A proline in a loop of the target is the most distinctive feature of this site: four binder residues closed around it in the starting model. Beside that loop lie a helix carrying an arginine, a tyrosine and a glutamate, and strands offering mostly greasy and aromatic side chains. The target is a cytosolic protein from Planococcaceae, and the sequence shown may be one domain of it. The binder is a nanobody.

Target sequence: MKLINWSYAKRYNIKATFDEFPHVVVLFRQIGGYYFIYSMKGLTPEHVPGRREYVQMEYLLNKELGQLDAYLRRKSR

Starting binder sequence: QVQLVESGGGLVQAGGSLTLSCVASGRTSSIYAMGWFRQAPGKEREFVAAIYRSDGSTNYADSVKGRFTISRDDAKNTVYLQMNSLKPEETAVYYCAALMPFPYHGAALLQWYWGQGTQVTVSS

Co-folded model of the target and the binder:
């Protein structure tokens, strides 16, 4: 899975697209210095991400934005 | 959570018809859609059909359009898959699936939940 594109959205949220889900816009919001998925647009029944893909999307975005350490520390708490 | 129980699988001749049923139980009020996937030996699970709870709209894989019909009975939390003009390559385990939210950081993301599957075998 690769992060294709991202941009800031309203209220400092981020929208991003990923190569394995080309028609889906993934919406992220920030908590505690890292980003997590809160919504998706353009989801179709044949292309619903599994839990592993959701975590991979979060990993890729937080890495891109320099927040990977904060993101990884959320699991140890 | 939710349990999905498929029935109606079996052996059918090519060109024949079969009706699959799936009964949902548990937290069924959270179901956004129900559907069917199938997995042939040595292949990945593939989408067949879905029906949305809110408006009853349907979605079908291209390979089954015009031959398969998904329907529902909301009072029984049951979905049906009518399969007509069956082909030998449609031999597979057919899985009922429910599209439901799961909690994630105060949000609800959608995920498919799966039944155990029912075998459909189409003989030539």
């Amino acid at each position: 899975m690769k992060l294709i594109n991202w941009s800031y959205a309203k209220r400092y949220n981020i929208k991003a697209t990923f190569d394995e889900f080309p028609h889906v816009v993934v919406l992220f919001r920030q908590i505690g210095g890292y980003y997590f998925i809160y919504s998706m647009k353009g989801l179709t029944p044949e292309h619903v991400p599994g839990r592993r893909e959701y975590v991979q999307m979060e990993y890729l975005l937080n890495k891109e934005l320099g927040q990977l350490d904060a993101y990884l520390r959320r699991k140890s708490r | 959570q939710v349990q999905l129980v498929e029935s109606g699988g079996g052996l059918v001749q090519a060109g024949g018809s079969l009706t699959l049923s799936c009964v949902a139980s548990g937290r069924t009020s959270s179901i956004y859609a129900m559907g069917w996937f199938r997995q042939a030996p040595g292949k990945e699970r593939e989408f067949v059909a879905a029906i949305y709870r809110s408006d009853g709209s349907t979605n079908y894989a291209d390979s089954v359009k015009g031959r398969f019909t998904i329907s529902r009975d909301d009072a029984k939390n049951t979905v049906y898959l009518q399969m007509n003009s069956l082909k030998p390559e449609e031999t597979a385990v057919y899985y009922c699936a429910a599209l439901m939210p799961f909690p994630y950081h105060g949000a609800a993301l959608l995920q498919w939940y799966w039944g155990q599957g029912t075998q459909v075998t189409v003989s030539s």

Structures and outcomes alike were computed from predicted complexes, not measured. Numbering runs sequentially along each chain, so binder positions do not follow an antibody numbering scheme.

The proline is target P45. In the starting model, binder F47, A50, Y52 and W112 packed against it, and N59 hydrogen-bonded to neighboring E46. The long CDR3 loop covered the rest: F102 and L109 met the helix at Y54, Y104 reached E58, and H105 and A107 lay against strand residues F36 and Y38.

## Step 1: F102R, Y104F, L110I

When F102R, Y104F and L110I were modeled together, the complex with the target was predicted to be strongly destabilized. All three positions are in CDR3. F102 had packed on target R51 and Y54, Y104 had hydrogen-bonded to E58, and L110 had touched L43 while its backbone bonded to Y54. None of the new side chains was placed reliably. One likely problem was F102R, which put a positive charge beside the target's own arginine. The starting design was kept.

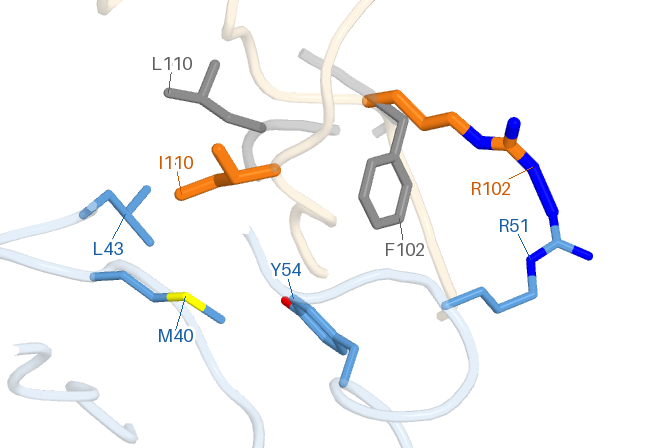
Close-up of L110I and F102R near target M40, L43, R51 and Y54, with old side chains in gray, new ones in orange and target residues in blue. Throughout, dashed lines are the polar contacts of just the one model drawn; the description keeps to bonds found in a majority of the models.

## Step 2: L99I, L109S, L110G

Predicted affinity for the L99I, L109S, L110G variant went down sharply. In the best design so far, three CDR3 leucines gave the target greasy contacts: L99 on V48, L109 on I37 and Y54, and L110 on L43. The model could not settle any of the replacements. Serine and glycine offer much less hydrophobic surface than leucine, which may have contributed. The starting design stayed in place.

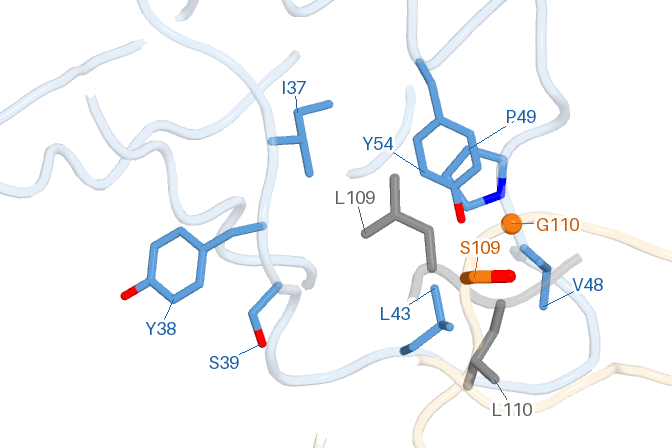
Close-up of L109S and L110G, the variant laid onto the earlier design's pose, near target I37, Y38, S39, L43, V48, P49 and Y54.

## Step 3: L110I

Once L110I was made alone, the interaction with the target was predicted to be about as good as in the best design so far. I110 still packed on target L43, added V48, and kept its backbone hydrogen bond to Y54. Binder N59 also gained contact with P45. Isoleucine is as greasy as leucine and similar in size, which probably explains the tolerance. The substitution was not carried forward.

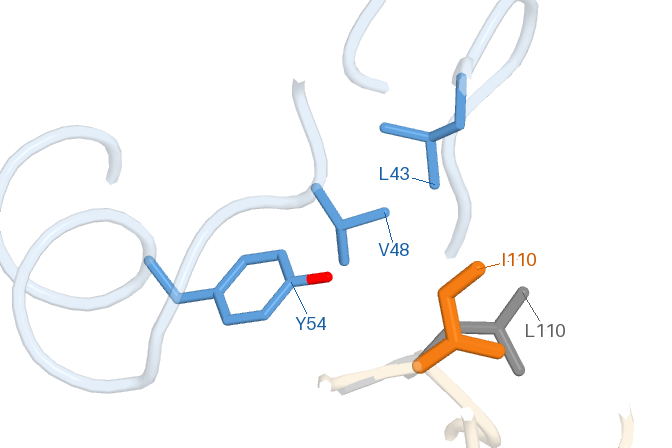
Close-up of L110I near target L43, V48 and Y54.

## Step 4: Y104H, L109W

The modeled consequence of Y104H with L109W for complex formation was a large loss. Y104 had bonded to and packed on target E58, while L109 had sat between I37 and Y54. Neither new side chain had a dependable position. Tryptophan is far bulkier than leucine and may not have fitted, though the pair was never separated. The best design so far was unchanged.

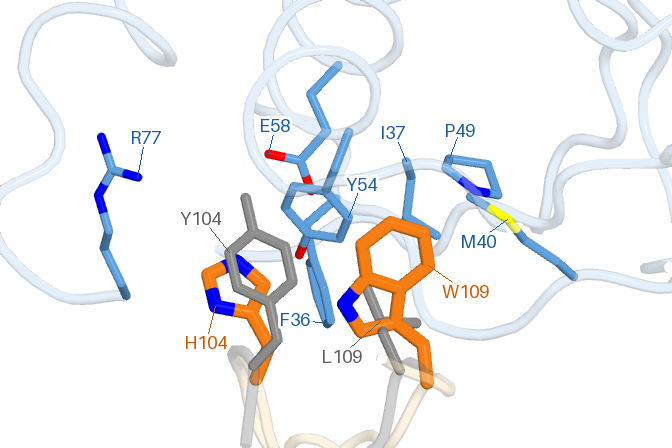
Close-up of L109W and Y104H near target F36, I37, M40, P49, Y54, E58 and R77.

## Step 5: Y104F, G106R, L109M

Relative to the best design so far, Y104F, G106R and L109M together made the predicted interaction with the target weaker. G106 had made no lasting contact, but Y104 and L109 had held E58, I37 and Y54, and the model gave no trustworthy placement for their replacements. Phenylalanine lacks tyrosine's hydroxyl, so it could not renew the hydrogen bond to E58; that may be part of the loss. The variant was dropped.

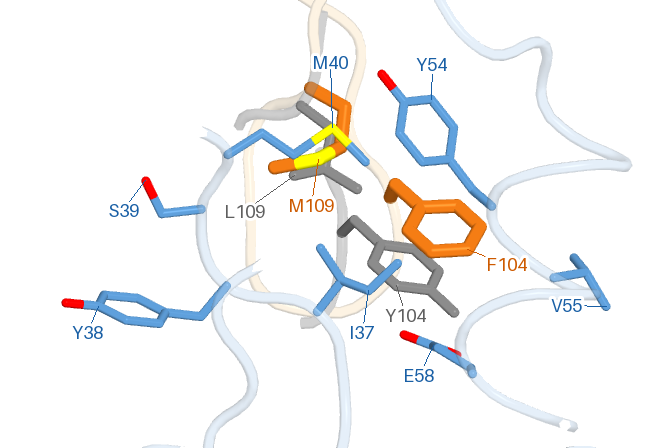
Close-up of Y104F and L109M near target I37, Y38, S39, M40, Y54, V55 and E58.

## Step 6: Q111E

When Q111E was modeled, the complex with the target was predicted to be stabilized. Q111, late in CDR3, had only brushed target V48, G50 and R51. E111 packed on R51 and formed a salt bridge with it, and binder N59 gained contact with P45. As the only substitution, it can be credited with the gain, most simply because a negative side chain now faced a positive one. This variant became the best design so far.

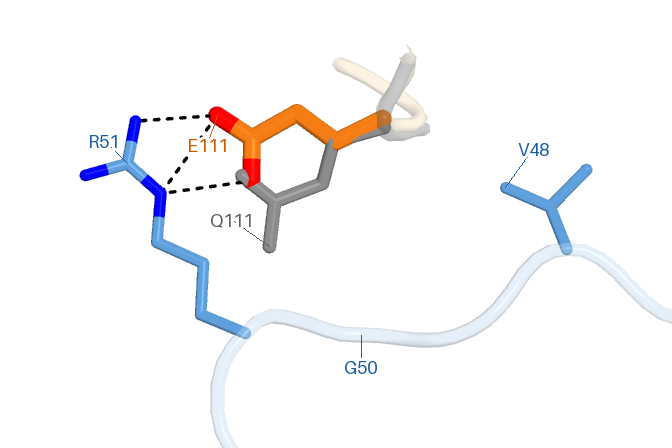
Close-up of Q111E near target V48, G50 and R51.

## Step 7: L99Y

Predicted affinity for the L99Y variant went down by a large margin. L99 had packed on target V48 from CDR3; Y99 could not be placed with confidence. Nothing else was changed, so the loss belongs to this substitution. Tyrosine is bulkier and more polar than leucine, a plausible mismatch for a small greasy valine. The Q111E design remained the best.

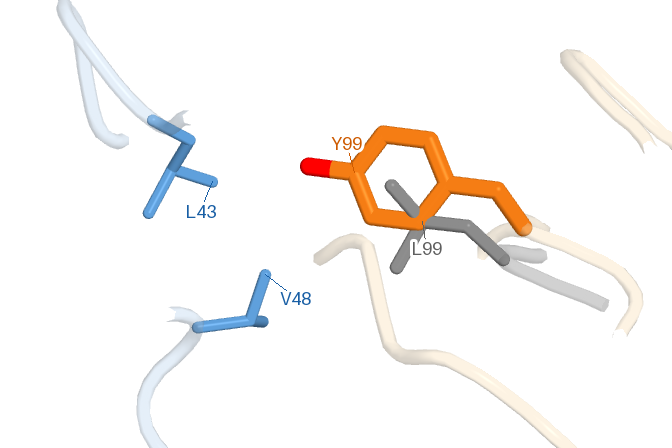
Close-up of L99Y near target L43 and V48.

## Step 8: Y52F, F102L, H105L

Once Y52F, F102L and H105L were made, the interaction with the target was predicted to be badly undermined. Y52, in CDR2, had packed on target P45; F102 had covered R51 and Y54; H105 had rested on F36. All three contacts became uncertain. Leucine is smaller than phenylalanine and has no aromatic ring to set against Y54, which may have mattered, but the three effects cannot be told apart. Nothing was carried forward.

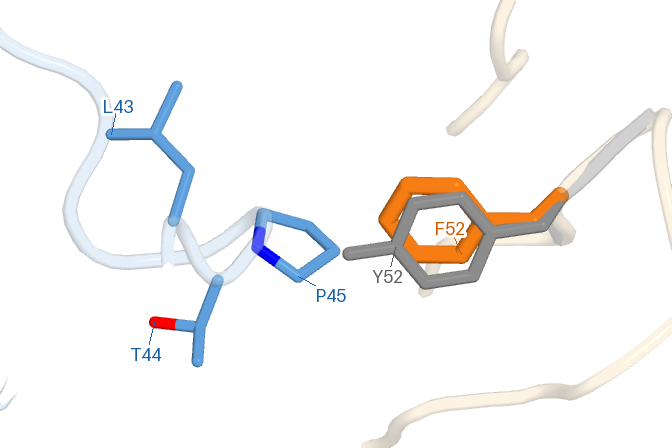
Close-up of Y52F, the variant laid onto the earlier design's pose, near target L43, T44 and P45.

## Step 9: Y52R, M100V, Y104N

The modeled consequence of Y52R, M100V and Y104N for complex formation was a gain. R52 gave up tyrosine's contact with target P45, and position 100 had no lasting contact before or after. At position 104, the tyrosine had packed on F36 and E58 and bonded to E58. N104 kept a hydrogen bond to E58 and added one from its side chain to the backbone of I37, while binder H105 gained a hydrogen bond to Y34. Asparagine's small polar side chain probably suited this spot, though the substitutions were not tested singly. All three were carried forward.

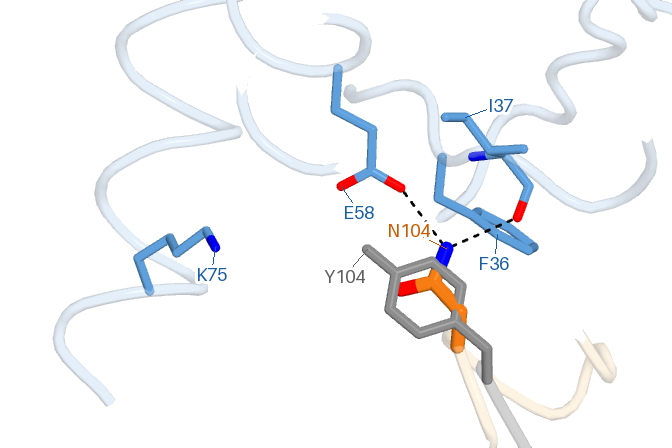
Close-up of Y104N near target F36, I37, E58 and K75.

## Step 10: L99I

Relative to the best design so far, L99I made the predicted interaction with the target neither clearly stronger nor clearly weaker. I99 kept the contact with V48 and added P45. Isoleucine preserves leucine's greasy character and approximate size, a likely reason it was tolerated. The leucine was retained.

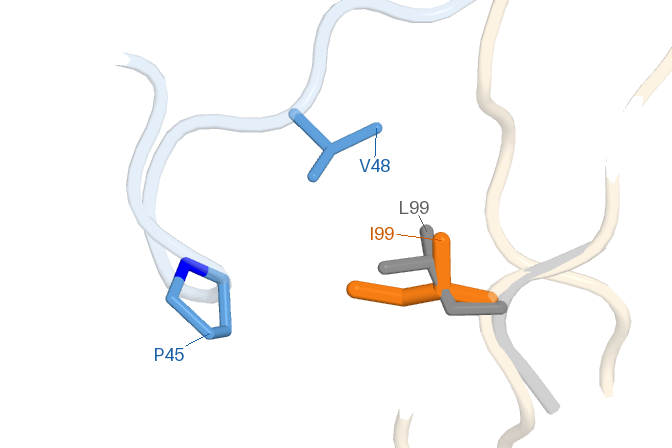
Close-up of L99I near target P45 and V48.

## Step 11: F102W, N104T, E111D

When F102W, N104T and E111D were modeled, the complex with the target was predicted to be heavily destabilized. The substitutions replaced the packing on target R51 and Y54, the hydrogen bonds to I37 and E58, and the salt bridge to R51, and no replacement was reliably positioned. Aspartate keeps glutamate's charge but is shorter, so it may have reached R51 less well. The share of each change is unknown, and the variant was set aside.

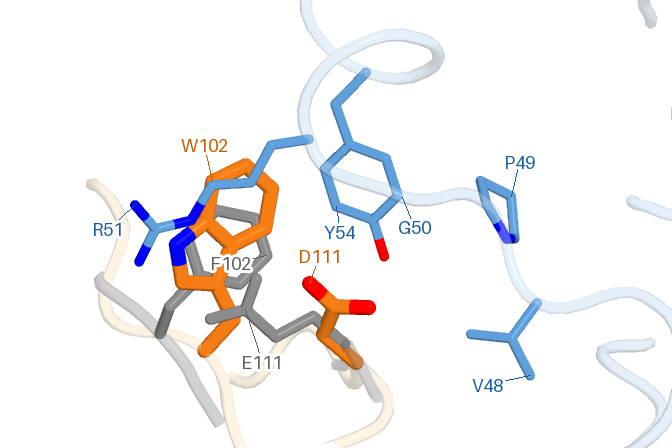
Close-up of F102W and E111D near target V48, P49, G50, R51 and Y54.

## Step 12: F102Y, N104M, L109V

Predicted affinity for the F102Y, N104M, L109V variant dropped steeply. F102 and L109 had both packed on target Y54, and N104 had bonded to I37 and E58. The model was unsure of all three new side chains. Methionine cannot replace asparagine's pair of hydrogen bonds, a probable contributor among three simultaneous changes. The best design so far stood.

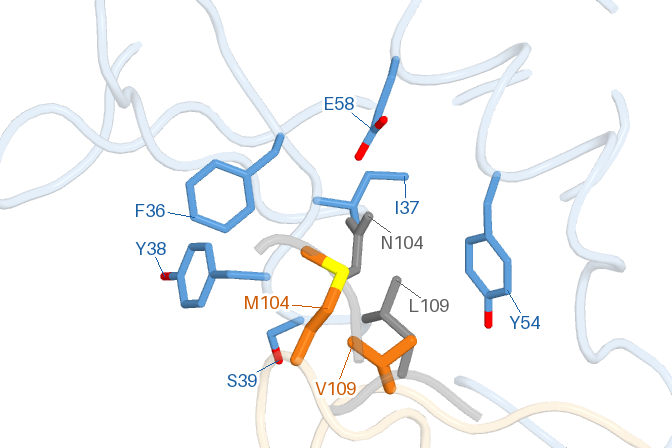
Close-up of N104M and L109V, the variant laid onto the earlier design's pose, near target F36, I37, Y38, S39, Y54 and E58.

## Step 13: S54K, W112Y

Once S54K and W112Y were made, the interaction with the target was predicted to be strengthened. K54, in CDR2, made no lasting contact, just like the serine before it. Y112 kept the side-chain hydrogen bond to the backbone of P45 and the packing on V48, but lost tryptophan's packing on P45. These contacts do not explain the improvement, and the two substitutions were not separated. Both entered the best design so far.

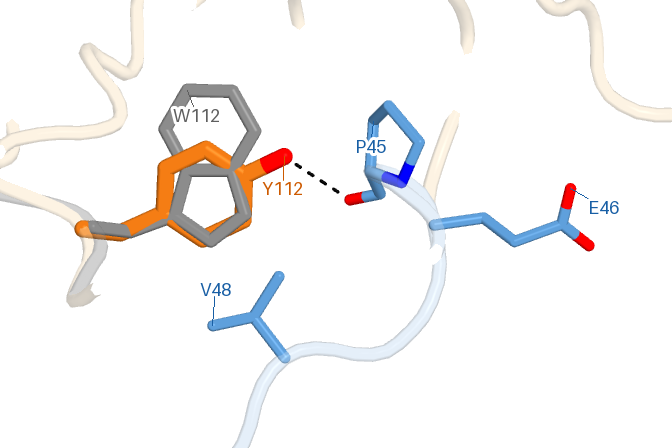
Close-up of W112Y near target P45, E46 and V48.

## Step 14: N104D, H105F

The modeled consequence of N104D with H105F for complex formation was a severe loss. N104's hydrogen bonds to I37 and E58 disappeared, leaving D104 grazing R51. F105 left F36 and only skimmed E58. Binder A107 and L110 also lost their packing on Y38 and L43. Aspartate would bring a negative charge toward the negative E58, a likely source of trouble, although H105F may share the blame. The pair was rejected.

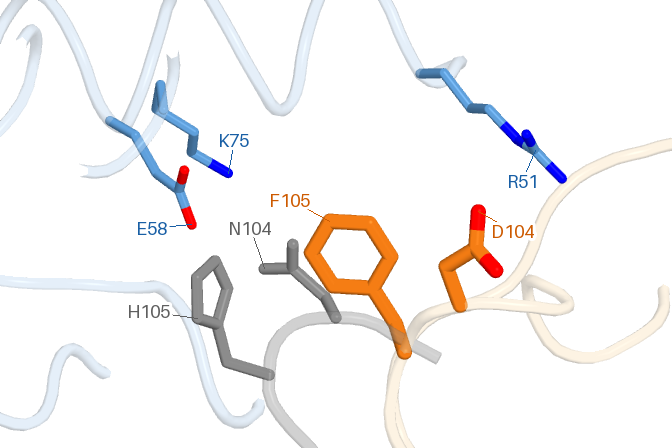
Close-up of H105F and N104D, the old binder laid onto the new pose, near target R51, E58 and K75.

## Step 15: Y32L, A50I, A108P

Relative to the best design so far, Y32L, A50I and A108P together made the predicted interaction with the target stronger. Position 32, in CDR1, had no lasting contact either way, and position 108 grazed Y38 both before and after. I50 still packed on P45, as A50 had. Two other contacts vanished, R52 with P45 and L110 with L43. Isoleucine's larger greasy surface against the proline may have helped, but no single substitution can be credited. All three were carried forward.

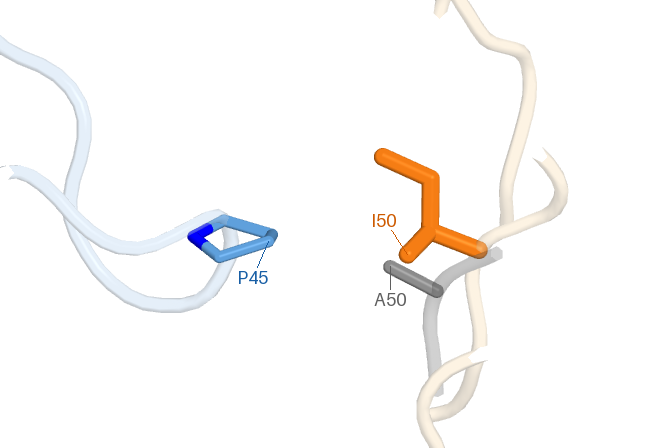
Close-up of A50I near target P45.

## Step 16: A107W, L109K

When A107W and L109K were modeled, the complex with the target was predicted to be greatly destabilized. A107 had packed on target Y38, and L109 on I37 and Y54; neither replacement found a credible position. Lysine would put a charge where leucine had met greasy I37, which may have hurt, but tryptophan's bulk was tested at the same time. The variant was not kept.

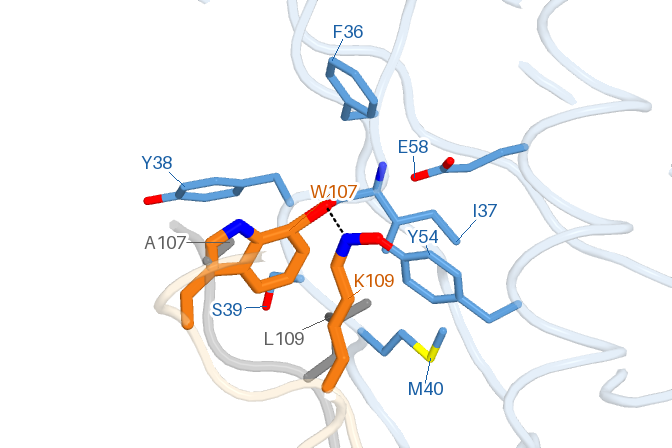
Close-up of L109K and A107W near target F36, I37, Y38, S39, M40, Y54 and E58.

## The final design and what this target wants

The step 15 variant finished as the best design, with predicted binding far better than that of the starting design.

Final binder sequence: QVQLVESGGGLVQAGGSLTLSCVASGRTSSILAMGWFRQAPGKEREFVAIIRRKDGSTNYADSVKGRFTISRDDAKNTVYLQMNSLKPEETAVYYCAALVPFPNHGAPLLEYYWGQGTQVTVSS

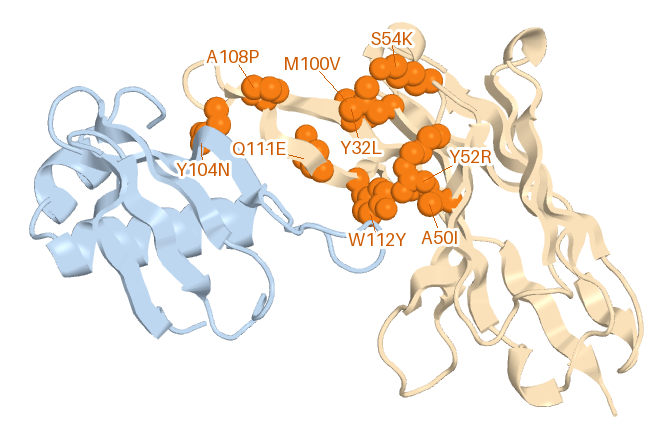
The whole final complex, with the target in pale blue, the binder in pale orange and side chains that differ from the start as orange spheres.

The predictions favor a greasy CDR3 core. Position 99 needs a compact hydrophobic side chain facing V48: leucine and isoleucine were about equal, while tyrosine alone was costly. Position 110 also accepted either leucine or isoleucine. L109, against I37 and Y54, and F102, against R51 and Y54, are best left alone, since every variant replacing them fared worse, though always alongside other changes.

The clearest polar lesson is a glutamate at 111 to pair with R51; aspartate there appeared only in a failed combination. Asparagine at 104 is favored for reaching I37 and E58, while phenylalanine, histidine, threonine, methionine and aspartate all occurred in losing groups. Histidine at 105 and a small residue at 107 look worth keeping, with the same doubt.

Around P45, isoleucine at 50 and tyrosine at 112 belonged to improved designs, but neither was isolated. Packing from position 52 seems dispensable, as the design improved without it. The predictions advise against bulk at 99, and more tentatively against positive charge near R51, negative charge near E58, and polar or charged replacements for L109.